# Designing a minibinder against ATP synthase subunit delta

The site studied here, on ATP synthase subunit delta from a Flavobacteriaceae bacterium, posed a problem of mixed chemistry. Its helices presented aromatic and aliphatic side chains among many lysines and arginines, so a binder had to bury greasy surface while accommodating positive charge.

Target sequence: MKNNLAALRYSKALINFSENKKASKKIYEEMKVISNFFSQNKKALNLFSNPVILISKKKKLIFKLLKNTSKETTRLIDLLEKNKRLYMIRDISLNYINLYKSKKGISNAKITTAVKLSKELEIKVMEKLKNIHKGEIKILNVIDPKIIGGFIINFKGLQYDASVKNQFKLLKSQIVT

Starting 73-residue minibinder: SLKKAMRITKRMIKYLKKYYPEFGKEVEEIYDYVLSLGKGHKDDFVEKELIEHVKMVFDDFGVDYEKVLRIVQ

Folding the sequences together gives this model.
Amino acid sequence: MKNNLAALRYSKALINFSENKKASKKIYEEMKVISNFFSQNKKALNLFSNPVILISKKKKLIFKLLKNTSKETTRLIDLLEKNKRLYMIRDISLNYINLYKSKKGISNAKITTAVKLSKELEIKVMEKLKNIHKGEIKILNVIDPKIIGGFIINFKGLQYDASVKNQFKLLKSQIVT
Amino acid sequence: SLKKAMRITKRMIKYLKKYYPEFGKEVEEIYDYVLSLGKGHKDDFVEKELIEHVKMVFDDFGVDYEKVLRIVQ
């Protein structure tokens, strides 16, 4: 069984059992501290994977990083220590961060344009998307001259195609019928 | 009920650890974890989460949850 799947299951349970938005946000901040530690200390991954190093020592390090640890995160760490799986803590933290962002409603909107996205168009698209979605939206501009002009928005699996290429296609359809 | 779901899941763990020790261990670990997280939550919520998370382990191992449920009932 791949450790990535187990780590995801642990993170899913963690977010599901958070009591309220304050709890889930506190856990999110704790998971960011953990992930930042591993990103800023490249040797930390090797340390946590090293079986010679006592698992209780690994646990103490994590609690020192977090300080006033939430009860949910404490239960996670204690269980990982019991099951000798603290090496998974980085992956669990990354999975939780992604799940939290998805649940909080931080979503990426891909906007494809023929040239660099203008500030005026960005503002208009953001206003339209915020009518649909209450969470934070991050815009990713993809430049594709093949659309000729206009724009294509991909958001949450839906597509809105206002490209010049599509408008020519629609105009051709009207002339034939 | 939560108590019925716990008894059934424990039977699944015992059965699976005998024949599929890695799979049985993963079910046991998620069982213990969910019950730990579930402290302070209503029993019906914990029951729902227990069954759902156990089913995730079954899906990850490619095993039909309902077939094992029938075996241990």

All structures and outcomes described below came from computational prediction and assessment of the interface, not from measurement. Each round mutated the binder and was compared with the baseline, the best design up to that point.

## H41V

Binder H41, in the loop between helices 2 and 3, lay against target F17 and hydrogen-bonded to its backbone. With H41V, predicted binding was stronger, and the variant became the baseline. Valine gave up the hydrogen bond but kept the packing, while binder L37 gained a backbone hydrogen bond to target K21. A compact nonpolar group may have let the loop settle better around the ring.

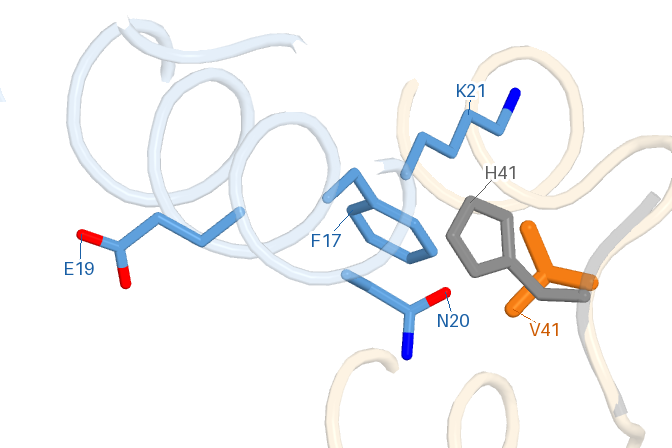
H41V beside target F17, E19, N20 and K21, with the old side chain gray, the new one orange and target residues blue. These views use one predicted model apiece and draw its polar contacts as dashes; the text counts only contacts that most of the models share.

## I30P/E52K

Binder I30, in helix 2, only grazed target R9 and Y10, as E52, in helix 3, did target N16. The I30P/E52K variant ranked higher and was carried forward. Proline made no consistent target contact and lysine remained peripheral, although binder E29 and Y33 gained packing nearby. These shifts did not clearly explain the improvement, and neither mutation could be credited alone.

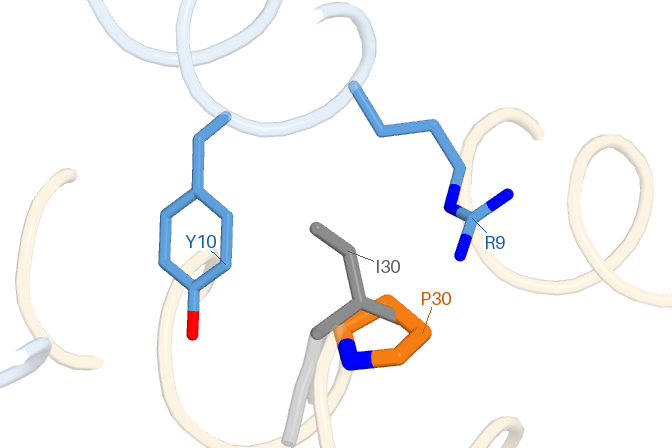
I30P near target R9 and Y10.

## Y33F

Binder Y33, in helix 2, rested against target R9, Y10, A13 and L79. Removing its hydroxyl through Y33F was predicted to be very harmful in this baseline. Phenylalanine kept the same partners, and only the contact between binder M56 and target K12 disappeared, leaving so large a penalty unexplained.

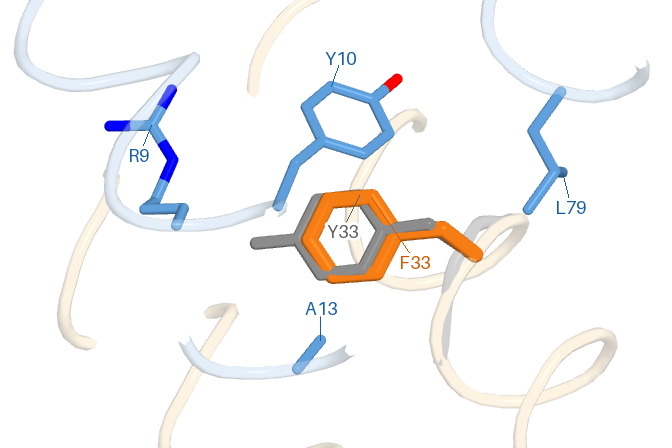
Y33F with target R9, Y10, A13 and L79.

## L37K

Binder L37, in helix 2, nestled among target A13, L14, F17, L76 and L79. The L37K variant scored far below the baseline. It could not be placed reliably on the target, probably because burying a charge among these nonpolar side chains cost too much.

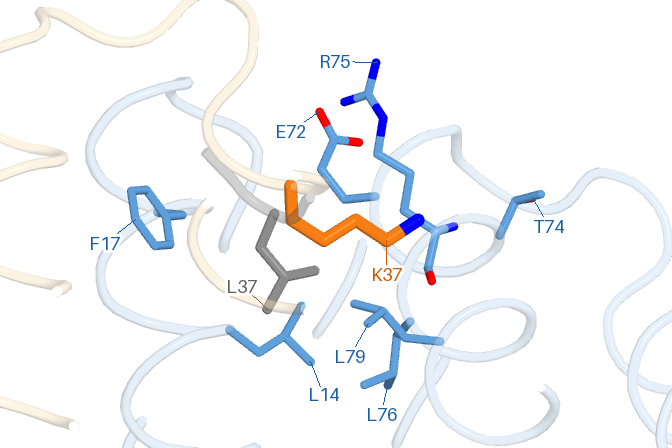
L37K laid onto the earlier design's pose, among target L14, F17, E72, R75, L76 and L79.

## K52R/M56A

In binder helix 3, K52 brushed target N16, while M56 lay along target R9 and K12. Predicted binding was weaker for K52R/M56A. Arginine stayed as marginal as lysine, whereas alanine lost K12 and scarcely reached R9. Lost packing against the hydrocarbon stems of these basic residues was the likelier cause, though the mutations were made together.

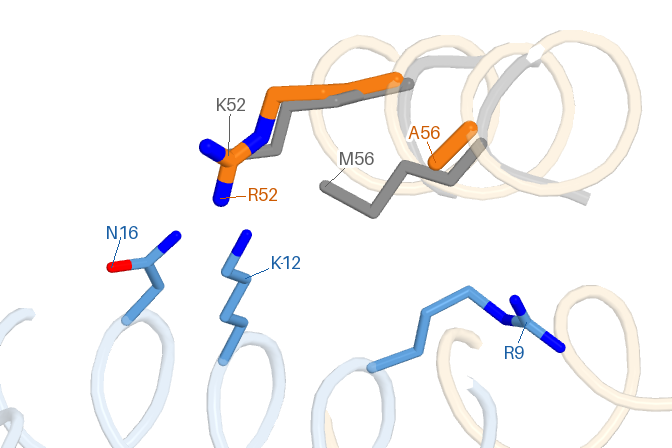
K52R/M56A near target R9, K12 and N16.

## F45M/H53T

Binder F45 covered target N16, F17 and N20, and H53, further along helix 3, met target R9, K12 and A13. Together, F45M/H53T ranked much lower. Methionine retained only N20, threonine hardly reached R9, and binder L37 slipped off target A13 and L14. Replacing both rings probably loosened the central packing, although their separate shares were unknown.

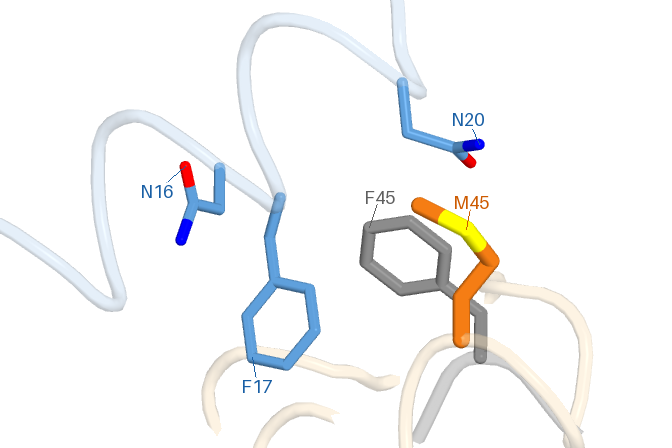
F45M beside target N16, F17 and N20.

## F61W

Binder F61, in helix 3, leaned on target K2. F61W was predicted to be harmless but offered no gain, so the baseline stood. Tryptophan only skimmed K2, suggesting that this outlying contact mattered little. Losing the contacts of binder E26 with target R85 and binder M56 with target K12 was also tolerated.

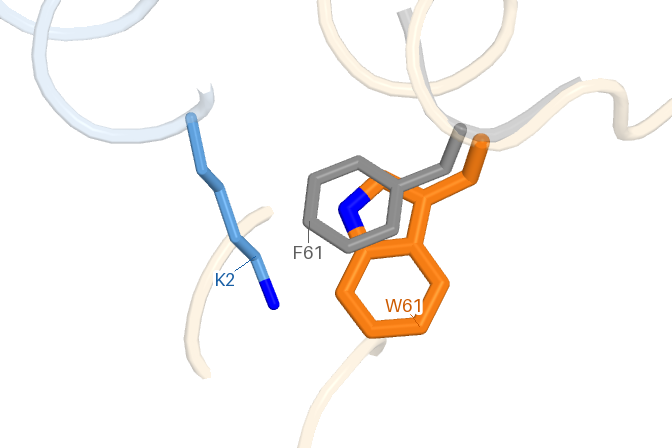
F61W near target K2.

## M56V

Binder M56 still spanned target R9 and K12 in the baseline. With M56V alone, predicted binding was much weaker. Valine kept only R9, which binder H53 no longer reached. As with alanine, a shorter side chain seemed to fit poorly, but losing K12 was unlikely to be the whole explanation. Valine's branching close to the backbone may also have disfavored the helix.

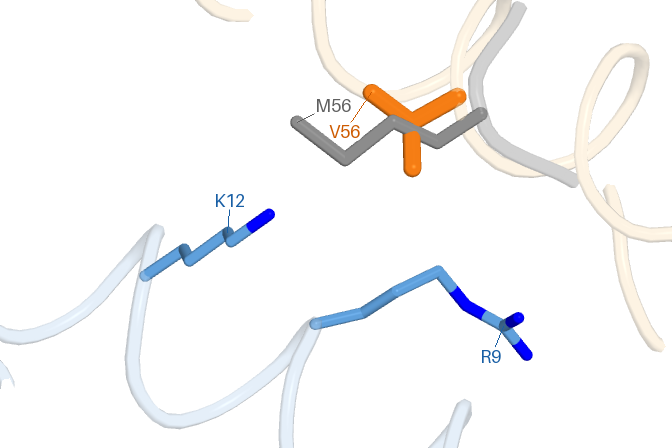
M56V with target R9 and K12.

## G38Y

Binder G38, in helix 2, made only glancing contact with target F17. G38Y ranked far lower. No dependable bound arrangement emerged, plausibly because there was no room for a ring where the binder backbone passed close to F17.

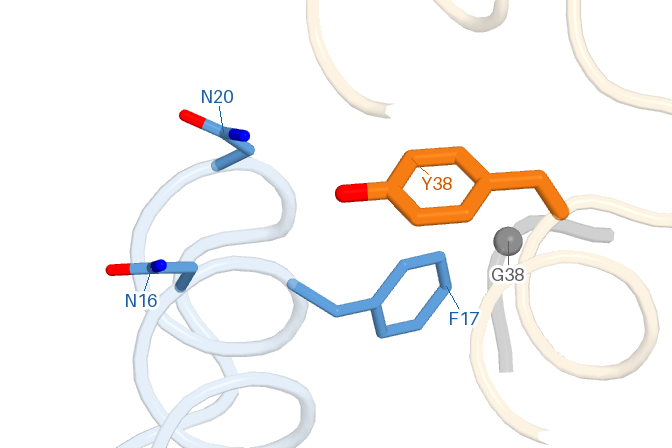
G38Y near target N16, F17 and N20.

## P30M/Y33F

Binder P30 had no lasting target contact, while Y33 sat against target R9, Y10, A13 and L79. The P30M/Y33F variant scored above the baseline and replaced it. Methionine now packed against R9 and Y10, and phenylalanine exchanged R9 for target L76.

This design differed from the earlier Y33F variant only at position 30, so methionine accounted for the reversal. It may have covered R9 and Y10 while letting the ring settle toward the leucines, and it probably suited the helix better than proline. Whether tyrosine would have served equally well beside M30 was not tested.

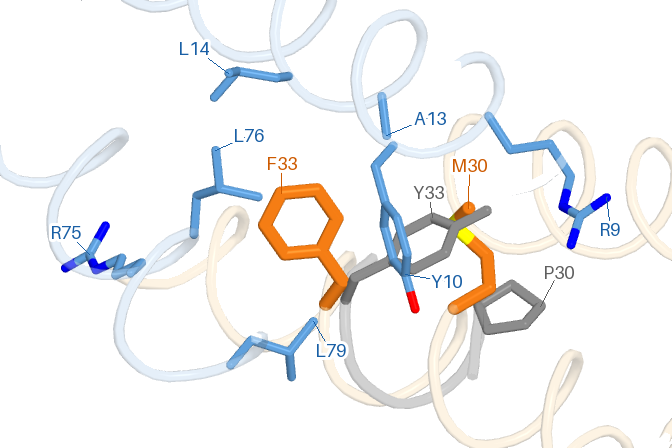
P30M/Y33F among target R9, Y10, A13, L76 and L79.

## G38I/K52L

Binder G38 and K52 lightly touched target F17 and N16, respectively. The G38I/K52L combination was predicted to be very harmful. Isoleucine did pack against F17, but leucine found no regular partner. Binder D32 lost its salt bridge to target K82, and L37 its hydrogen bond to target K21. Crowding at position 38 would fit the tyrosine result, though K52L may have contributed.

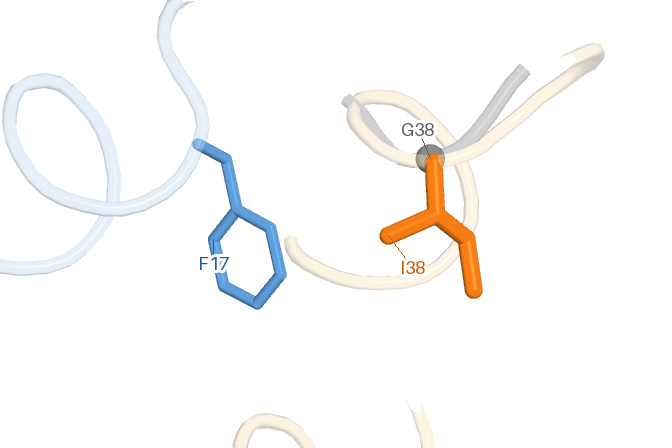
G38I beside target F17.

## F45K

In the new baseline, binder F45 contacted target F17 and N20. F45K ranked lower. Lysine left F17 and merely brushed target N16 and S18, while hydrogen bonds from binder L37 and K39 to target K21 vanished. Since methionine had also lost F17, an aromatic ring seemed better suited to holding this end of the interface.

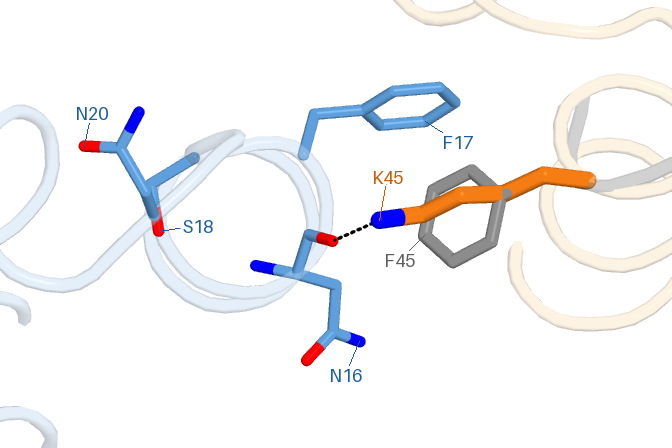
F45K near target N16, F17, S18 and N20.

## E49N/D60Y

In binder helix 3, E49 hydrogen-bonded to target N16 and packed against N16 and F17, while D60 touched target L5 and formed a salt bridge with target R9. The E49N/D60Y variant scored below the baseline. Asparagine kept only F17, and tyrosine lay against L5 and R9 without pairing charges. Either lost polar interaction could have been responsible, as could removing two acids opposite a basic surface.

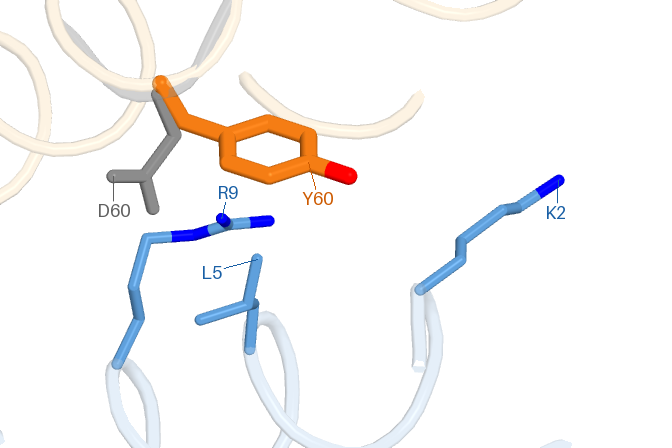
D60Y with target K2, L5 and R9.

## F33P/K39E

Binder F33 sat among target Y10, A13, L76 and L79, while loop residue K39 touched target R75 and made a backbone hydrogen bond to target K21. Predicted binding was far weaker with F33P/K39E. The model gave no trustworthy complex. Proline removed a central ring and probably distorted helix 2, but the charge reversal was not assessed separately.

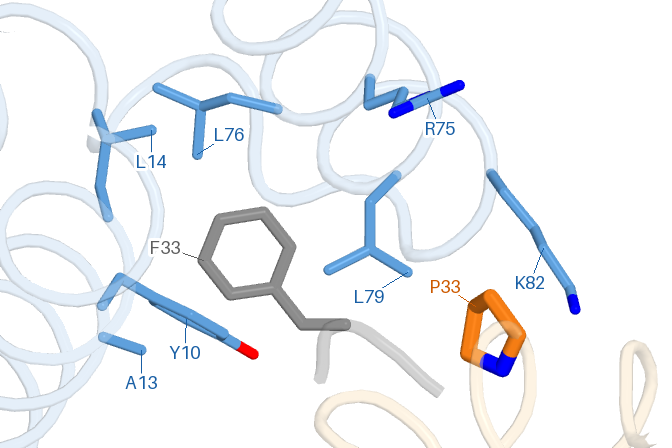
F33P laid onto the earlier design's pose, among target Y10, A13, L14, L76 and L79.

## E22D/K52R

Binder E22, in helix 2, formed a salt bridge with target K2, and K52 skirted target N16. E22D/K52R ranked level with the baseline and was not adopted. The shorter aspartate lost K2, while arginine stayed marginal. The salt bridge therefore appeared dispensable, and the result supported M56A as the cause of the earlier K52R/M56A penalty.

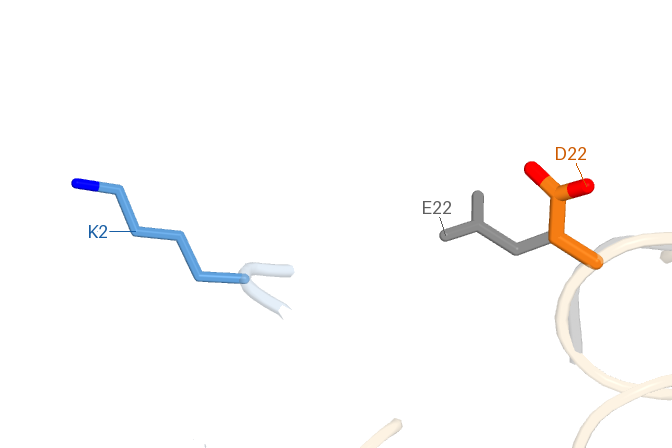
E22D near target K2.

## The resulting design and the target's preferences

The best design came from the P30M/Y33F round and carried I30M/Y33F/H41V/E52K relative to the start. It ranked far higher than the starting binder, and its interface was predicted with confidence.

Best sequence: SLKKAMRITKRMIKYLKKYYPEFGKEVEEMYDFVLSLGKGVKDDFVEKELIKHVKMVFDDFGVDYEKVLRIVQ

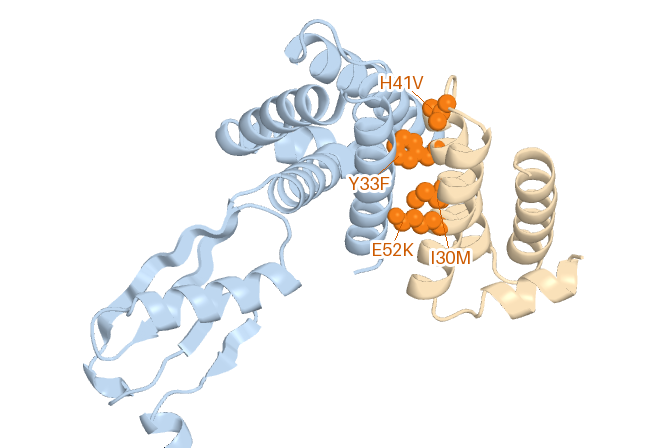
The whole final complex, with the target pale blue, the binder pale orange and side chains differing from the start as orange spheres.

The predictions favored a nonpolar center, with binder L37 and an aromatic residue at 33 covering the patch formed by target Y10, A13, L14, L76 and L79. Phenylalanine at 33 was favored with methionine at 30, but not with proline. Around target F17, the preferred binder residues were valine at 41, phenylalanine at 45 and glycine at 38. Along target K12, they favored the long side chain of binder M56, with H53 retained beside it.

Binder acids lined this center in the model: E26, E29, D32 and D60 paired with target R9, K82 and R85, and E49 hydrogen-bonded to target N16, though none was tested alone. Binder positions 22, 52 and 61 tolerated conservative changes. The predictions argued against lysine at 37 or 45, bulk at 38, short side chains at 56 and, from paired mutations only, proline at 33 or removal of the acids at 49 and 60.